The target was a bacterial DUF5655 domain-containing protein.

Target sequence: MTADELMFFSPMPDALPLYEILCDRLRAECPDTILKVQQSQITFKARYGFAFVSLRRMKGCPEVFMIVSFSLSHRLESPRIALAVEPYPGRWTHHMIISEMGQIDDELLDWLREAHDFALTK

Starting minibinder sequence: QPKRISVETFLSGPFAHLREAFLKTFGGRESVTYQQVYDWAEENIDAEKVLAMLQAFEELMDDLEDAQ

Structure prediction before any mutation:
């Protein structure tokens, strides 16, 4: 855990355990991942960014949460996706509200690997 | 020194559809700071779309830096 990561979570330190589990699992699944702490998000990057963590509150967020986002070339159909947005043609950014450790499961990691593979083909 | 992006670079490519609204605020400027883009987006982009737009903007910034 870097100082930049700790500072990013300073507004909501109770979300840090969720982030630590996600980060550990994602790096095990995609060992080429580079982490960048940016102004509005933490970016998991291979060749390009493929997954993101934000503390920006969306409709439906409980008191403690993190937003996990990932980009694919198509829109997923799943009730777990709180919002899917196409900011420009050919890129669908999906947002999930993560508030419990059990939500960081194999299905989420499969989607993040798909996003990782999409970023490598850009 | 705060980082800046040229207005033309911002409006070329993925954000071209925002040209009219962006220039309503920033017309006549050659460049804007990243913070000005964030503040503008918070006030002008629908709440359900703003996070994805800012994530795409930060990716654009990364792409420009990696191209150096």

All structures and changes in binding described here were computational predictions, with no measurement to confirm them.

## Step 1: D63Y

The binder substitution D63Y ranked about the same as the starting design. Aspartate and tyrosine both lay against target Y48, so the aromatic ring apparently added little. The start remained the parent sequence, the best design so far and the basis for the next step.

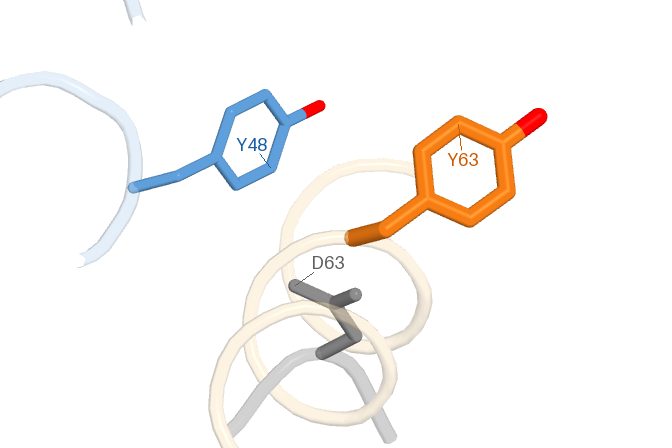
Binder D63Y beside target Y48, with the old side chain in gray, the new one in orange and the target in blue. Dashes in these pictures mark polar contacts in a single prediction; the discussion ignores those that don't recur across predictions.

## Step 2: Q55I and D62S

Together, Q55I and D62S were predicted to stabilize the complex and were carried forward. Both sat on binder helix 4. Isoleucine gave up glutamine's side-chain hydrogen bonds to target Q41 and S69, but still packed against Q41 and F52 and bonded to Q41 through its backbone. Serine replaced a salt bridge to target K36 with hydrogen bonds to K36 and K45. This step alone could not apportion the credit.

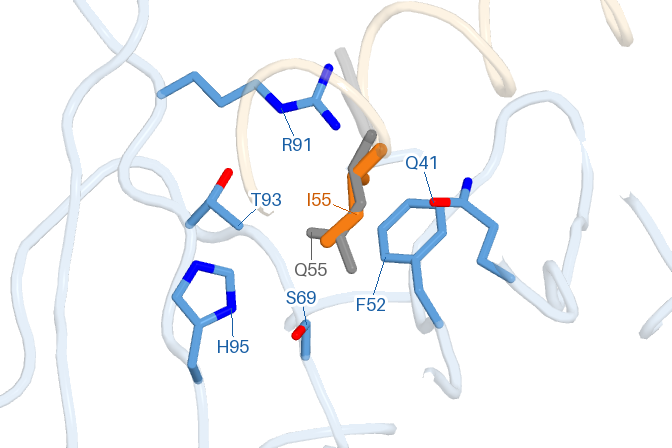
Binder Q55I among target Q41, F52, S69 and H95.

## Step 3: E59T and S62Q

The pair E59T and S62Q ranked worse than the parent sequence. Binder E59 had formed salt bridges with target R91 and K122, which a short, neutral threonine could not replace. Glutamine touched target K36 but lacked serine's hydrogen bonds. Either loss could explain the decline.

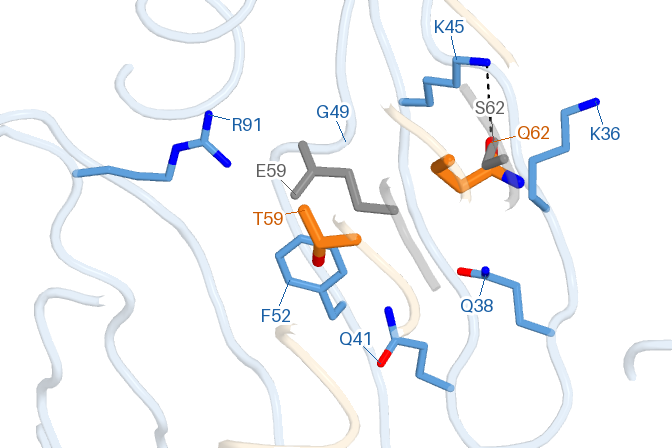
Binder E59T and S62Q near target K36, K45, F52 and R91.

## Step 4: L51I

L51I was expected to hurt binding and was dropped. On helix 4, leucine had rested against target R56, I67 and H95, whereas isoleucine exchanged I67 for M58. The two side chains are equal in size, so branching closer to the backbone probably made the poorer fit.

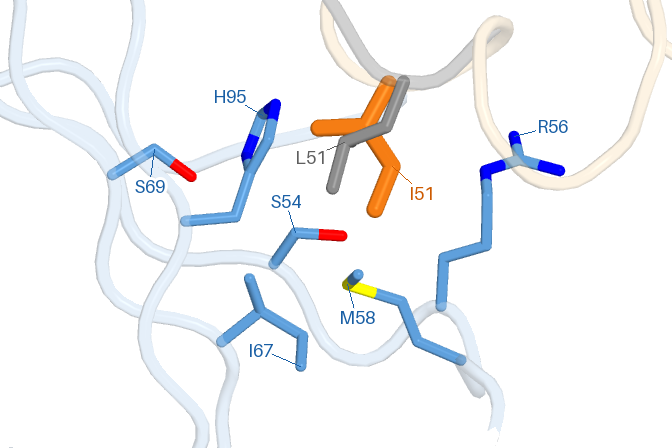
Binder L51I among target R56, M58, I67 and H95.

## Step 5: E58K and D66Y

Combining E58K with D66Y was predicted to destabilize the complex severely, and the binder could not be placed reliably. In the parent sequence, E58 had made hydrogen bonds along target Q38 to Q41, while binder D66 had paired with target K36 and K45. Removing both carboxylates plausibly disrupted these polar attachments.

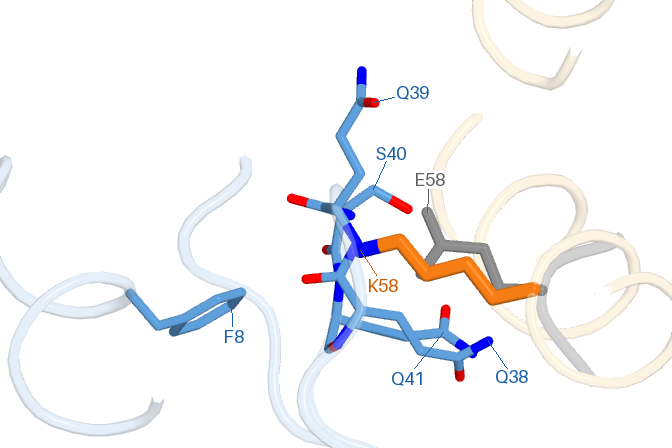
Binder E58K, overlaid on the parent pose, beside target Q38, Q39, S40 and Q41.

## Step 6: Y38S and E48M

With Y38S and E48M, the design ranked far worse and had no dependable bound model. Binder Y38, on helix 3, had leaned on target Q39, while the binder's loop residue E48 had only grazed target L83 and V85. Lost tyrosine packing may have contributed, though methionine's part was unknown.

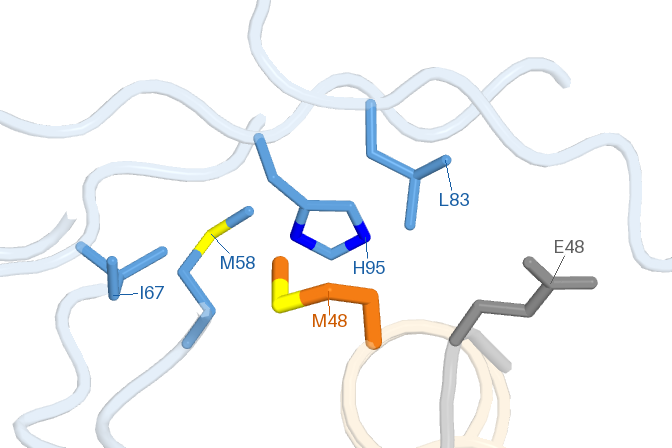
Binder E48M near target M58, I67, L83 and H95.

## Step 7: L54K and S62Y

L54K and S62Y were together expected to hurt. Binder L54 had packed against target S40. Lysine hydrogen-bonded there instead, but brought a positive charge close to target R56. Tyrosine traded serine's hydrogen bonds for packing against target K45, R47 and Y48. Charge repulsion and lost polar contacts were both plausible costs.

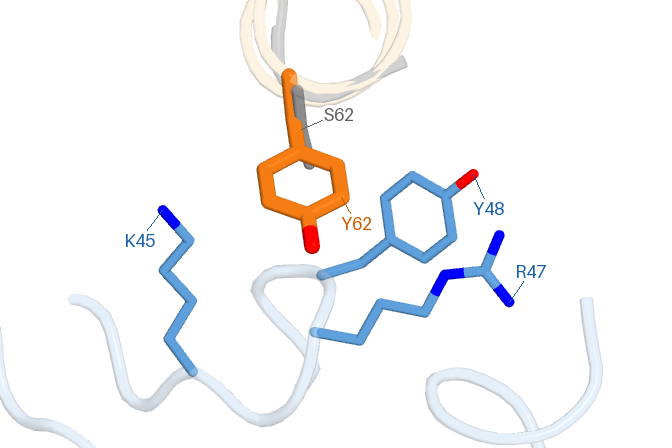
Binder S62Y near target K45, R47 and Y48, with the old binder overlaid on the new pose.

## Step 8: V50D and S62D

The variant carrying V50D and S62D ranked far worse, leaving its binding geometry uncertain. Binder V50 had lain against target R56, and binder S62 had bonded to target K36 and K45. Acids might seem natural partners for these residues, but arginine also has a nonpolar stem, which valine may have suited better.

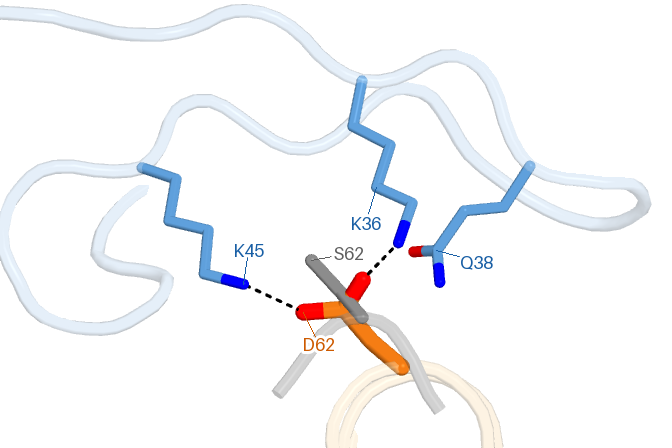
Binder S62D near target K36, Q38 and K45.

## Step 9: S62N

On its own, S62N was expected to help, and it entered the parent sequence. Asparagine kept a hydrogen bond to target K36, packed against it, and bonded to target Q38 in place of K45. Binder E58 also gained a bond to the backbone of target Q39. A short amide apparently had a suitable reach for this polar patch.

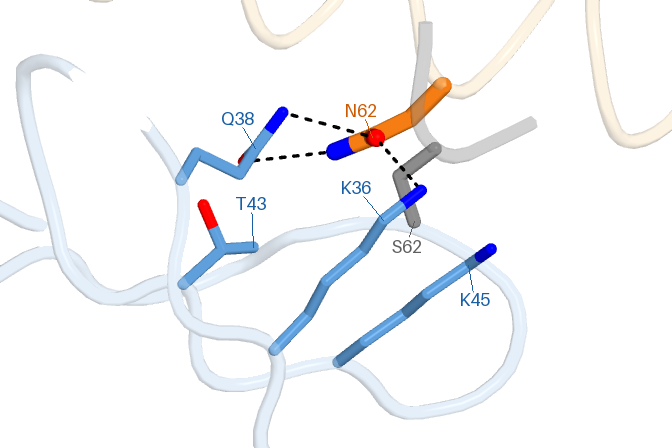
Binder S62N among target K36, Q38, T43 and K45.

## Step 10: I55Q

The reversion I55Q ranked worse, so isoleucine stayed. Glutamine recovered its hydrogen bond to target S69 and still touched Q41 and F52. By isolating position 55, this step suggested that a nonpolar side chain beside the ring of target F52 was worth more than a hydrogen bond, perhaps because an amide must shed water to sit there.

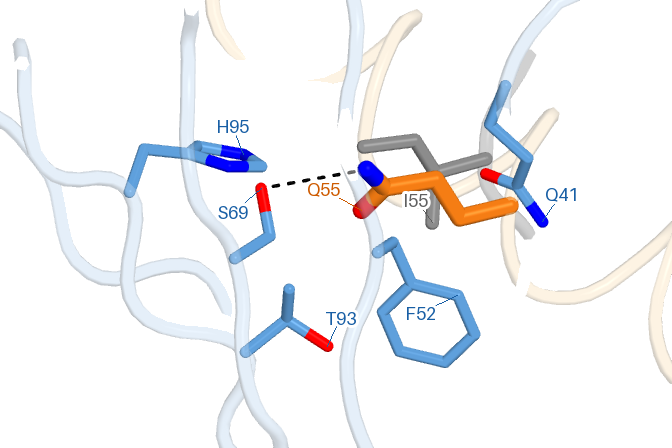
Binder I55Q among target Q41, F52 and S69.

## Step 11: L51V and A56R

L51V with A56R was predicted to destabilize the complex greatly, and no trustworthy arrangement emerged. Binder L51 had reached target R56, M58 and I67, whereas binder A56 had only brushed target P87 and Y88. Valine may have been too short, arginine too bulky, or both.

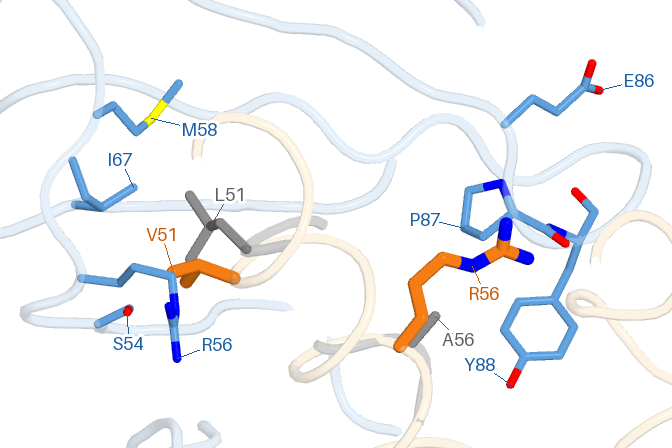
Binder L51V and A56R, overlaid on the parent pose, near target R56, M58, I67, P87 and Y88.

## Step 12: E48D and N62D

Introducing E48D and N62D was expected to hurt. Binder position 48 stayed at the fringe of target L83 with either acid. Binder D62 formed salt bridges with target K36 and K45 but lost asparagine's bond to Q38. That exchange may have been unfavorable, although E48D could also have mattered.

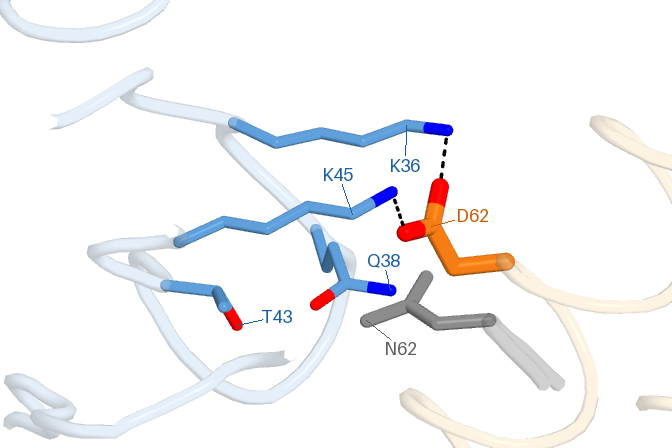
Binder N62D among target K36, Q38, T43 and K45.

## Step 13: Y38S

Y38S alone ranked worse than the parent sequence. Tyrosine had packed against target Q39, whereas serine made no lasting contact with the target. Binder Y34 picked up a contact with that glutamine, apparently without making up the loss.

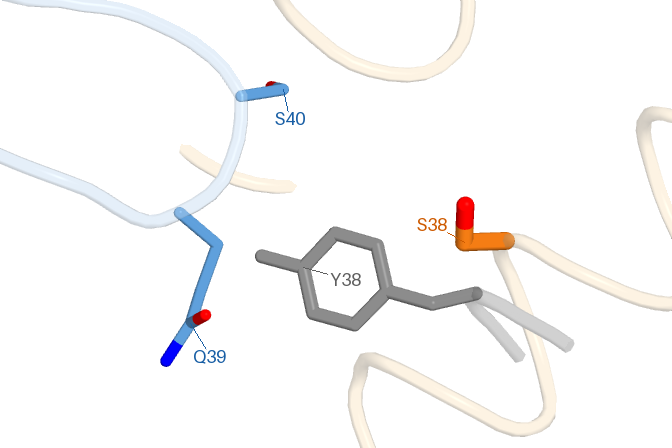
Binder Y38S beside target Q39 and S40.

## Step 14: Y38I and M61I

Y38I and M61I together ranked better, and both joined the parent sequence. Binder I38 packed against target S40 as well as Q39, and binder Q35 gained a hydrogen bond to target Q39. Neither side chain at binder position 61 touched the target consistently. The contacts pointed toward position 38, but an indirect effect of M61I could not be excluded.

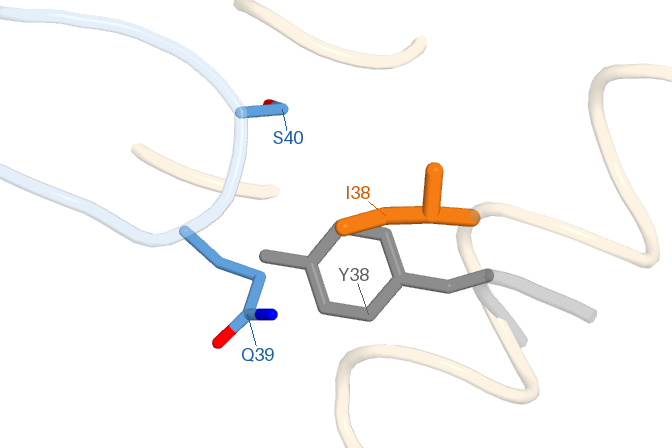
Binder Y38I beside target Q39 and S40.

## Step 15: I38V and V50A

The substitutions I38V and V50A were expected to hurt badly, and the binder's position became uncertain. Binder I38 had covered target Q39 and S40, and binder V50 had met target R56. Trimming both probably removed too much packing surface.

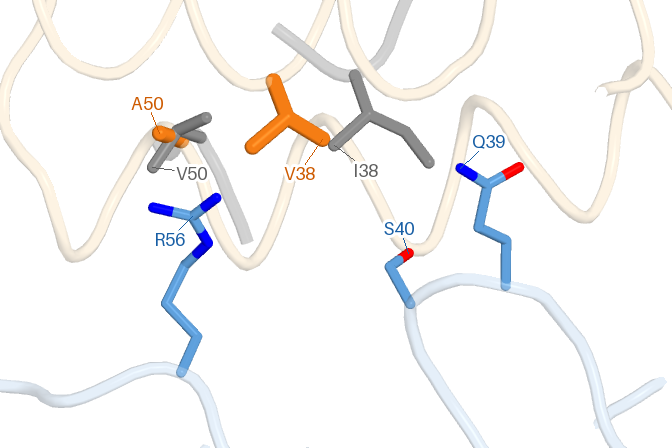
Binder I38V and V50A near target Q39, S40 and R56.

## Step 16: Y34M and E42K

Y34M plus E42K, both on helix 3, was predicted to destabilize the complex strongly, leaving no reliable model of the contacts. Binder Y34 had scarcely reached target Q39, but binder E42 had formed a salt bridge with target R56. Charge reversal seemed the likelier cause, though it was not tested alone.

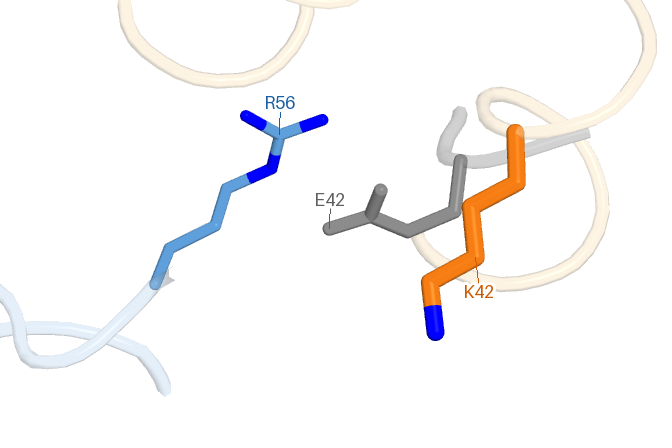
Binder E42K, overlaid on the parent pose, beside target R56.

## What the predictions favored

The best design came from step 14 and ranked far better than the start, from which it differed by Y38I, Q55I, M61I and D62N. Its interface was modelled with confidence.

Final sequence: QPKRISVETFLSGPFAHLREAFLKTFGGRESVTYQQVIDWAEENIDAEKVLAMLIAFEELINDLEDAQ

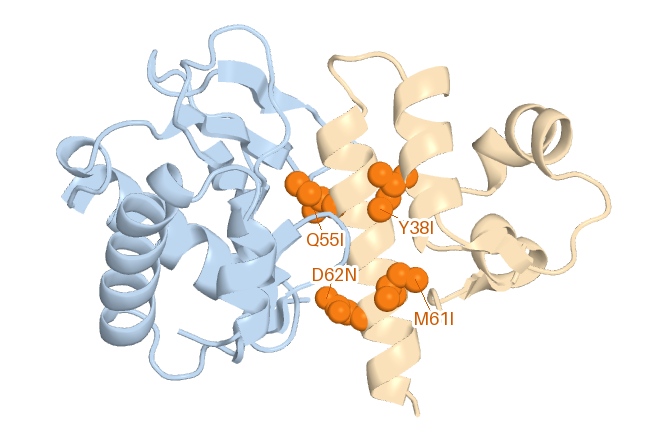
The final complex, with the target in pale blue, the binder in pale orange and the side chains changed from the start as orange spheres.

The predictions favored nonpolar packing between binder helix 4 and the target's strands, with leucine at 51 against target I67 and H95, and isoleucine at 55 against target F52. Beside the target's loops, they favored a substantial hydrophobic side chain at binder position 38, against target Q39 and S40, and probably valine at 50, against target R56.

Around this packing, the preferred contacts were polar. Asparagine at binder position 62 linked target K36 and Q38, and binder E58 bonded along the target's Q38 to S40 loop. Binder acids E42, E59 and D66 paired with target R56, R91 and K45, respectively, though the evidence for these acids, E58 and V50 came only from paired substitutions.

The predictions argued against shrinking the packing residues, moving the branch at binder position 51, returning glutamine to 55, or placing positive charge near target R56. They also gave no assurance that an extra hydrogen bond or salt bridge would help, since side-chain shape and reach appeared to matter as well.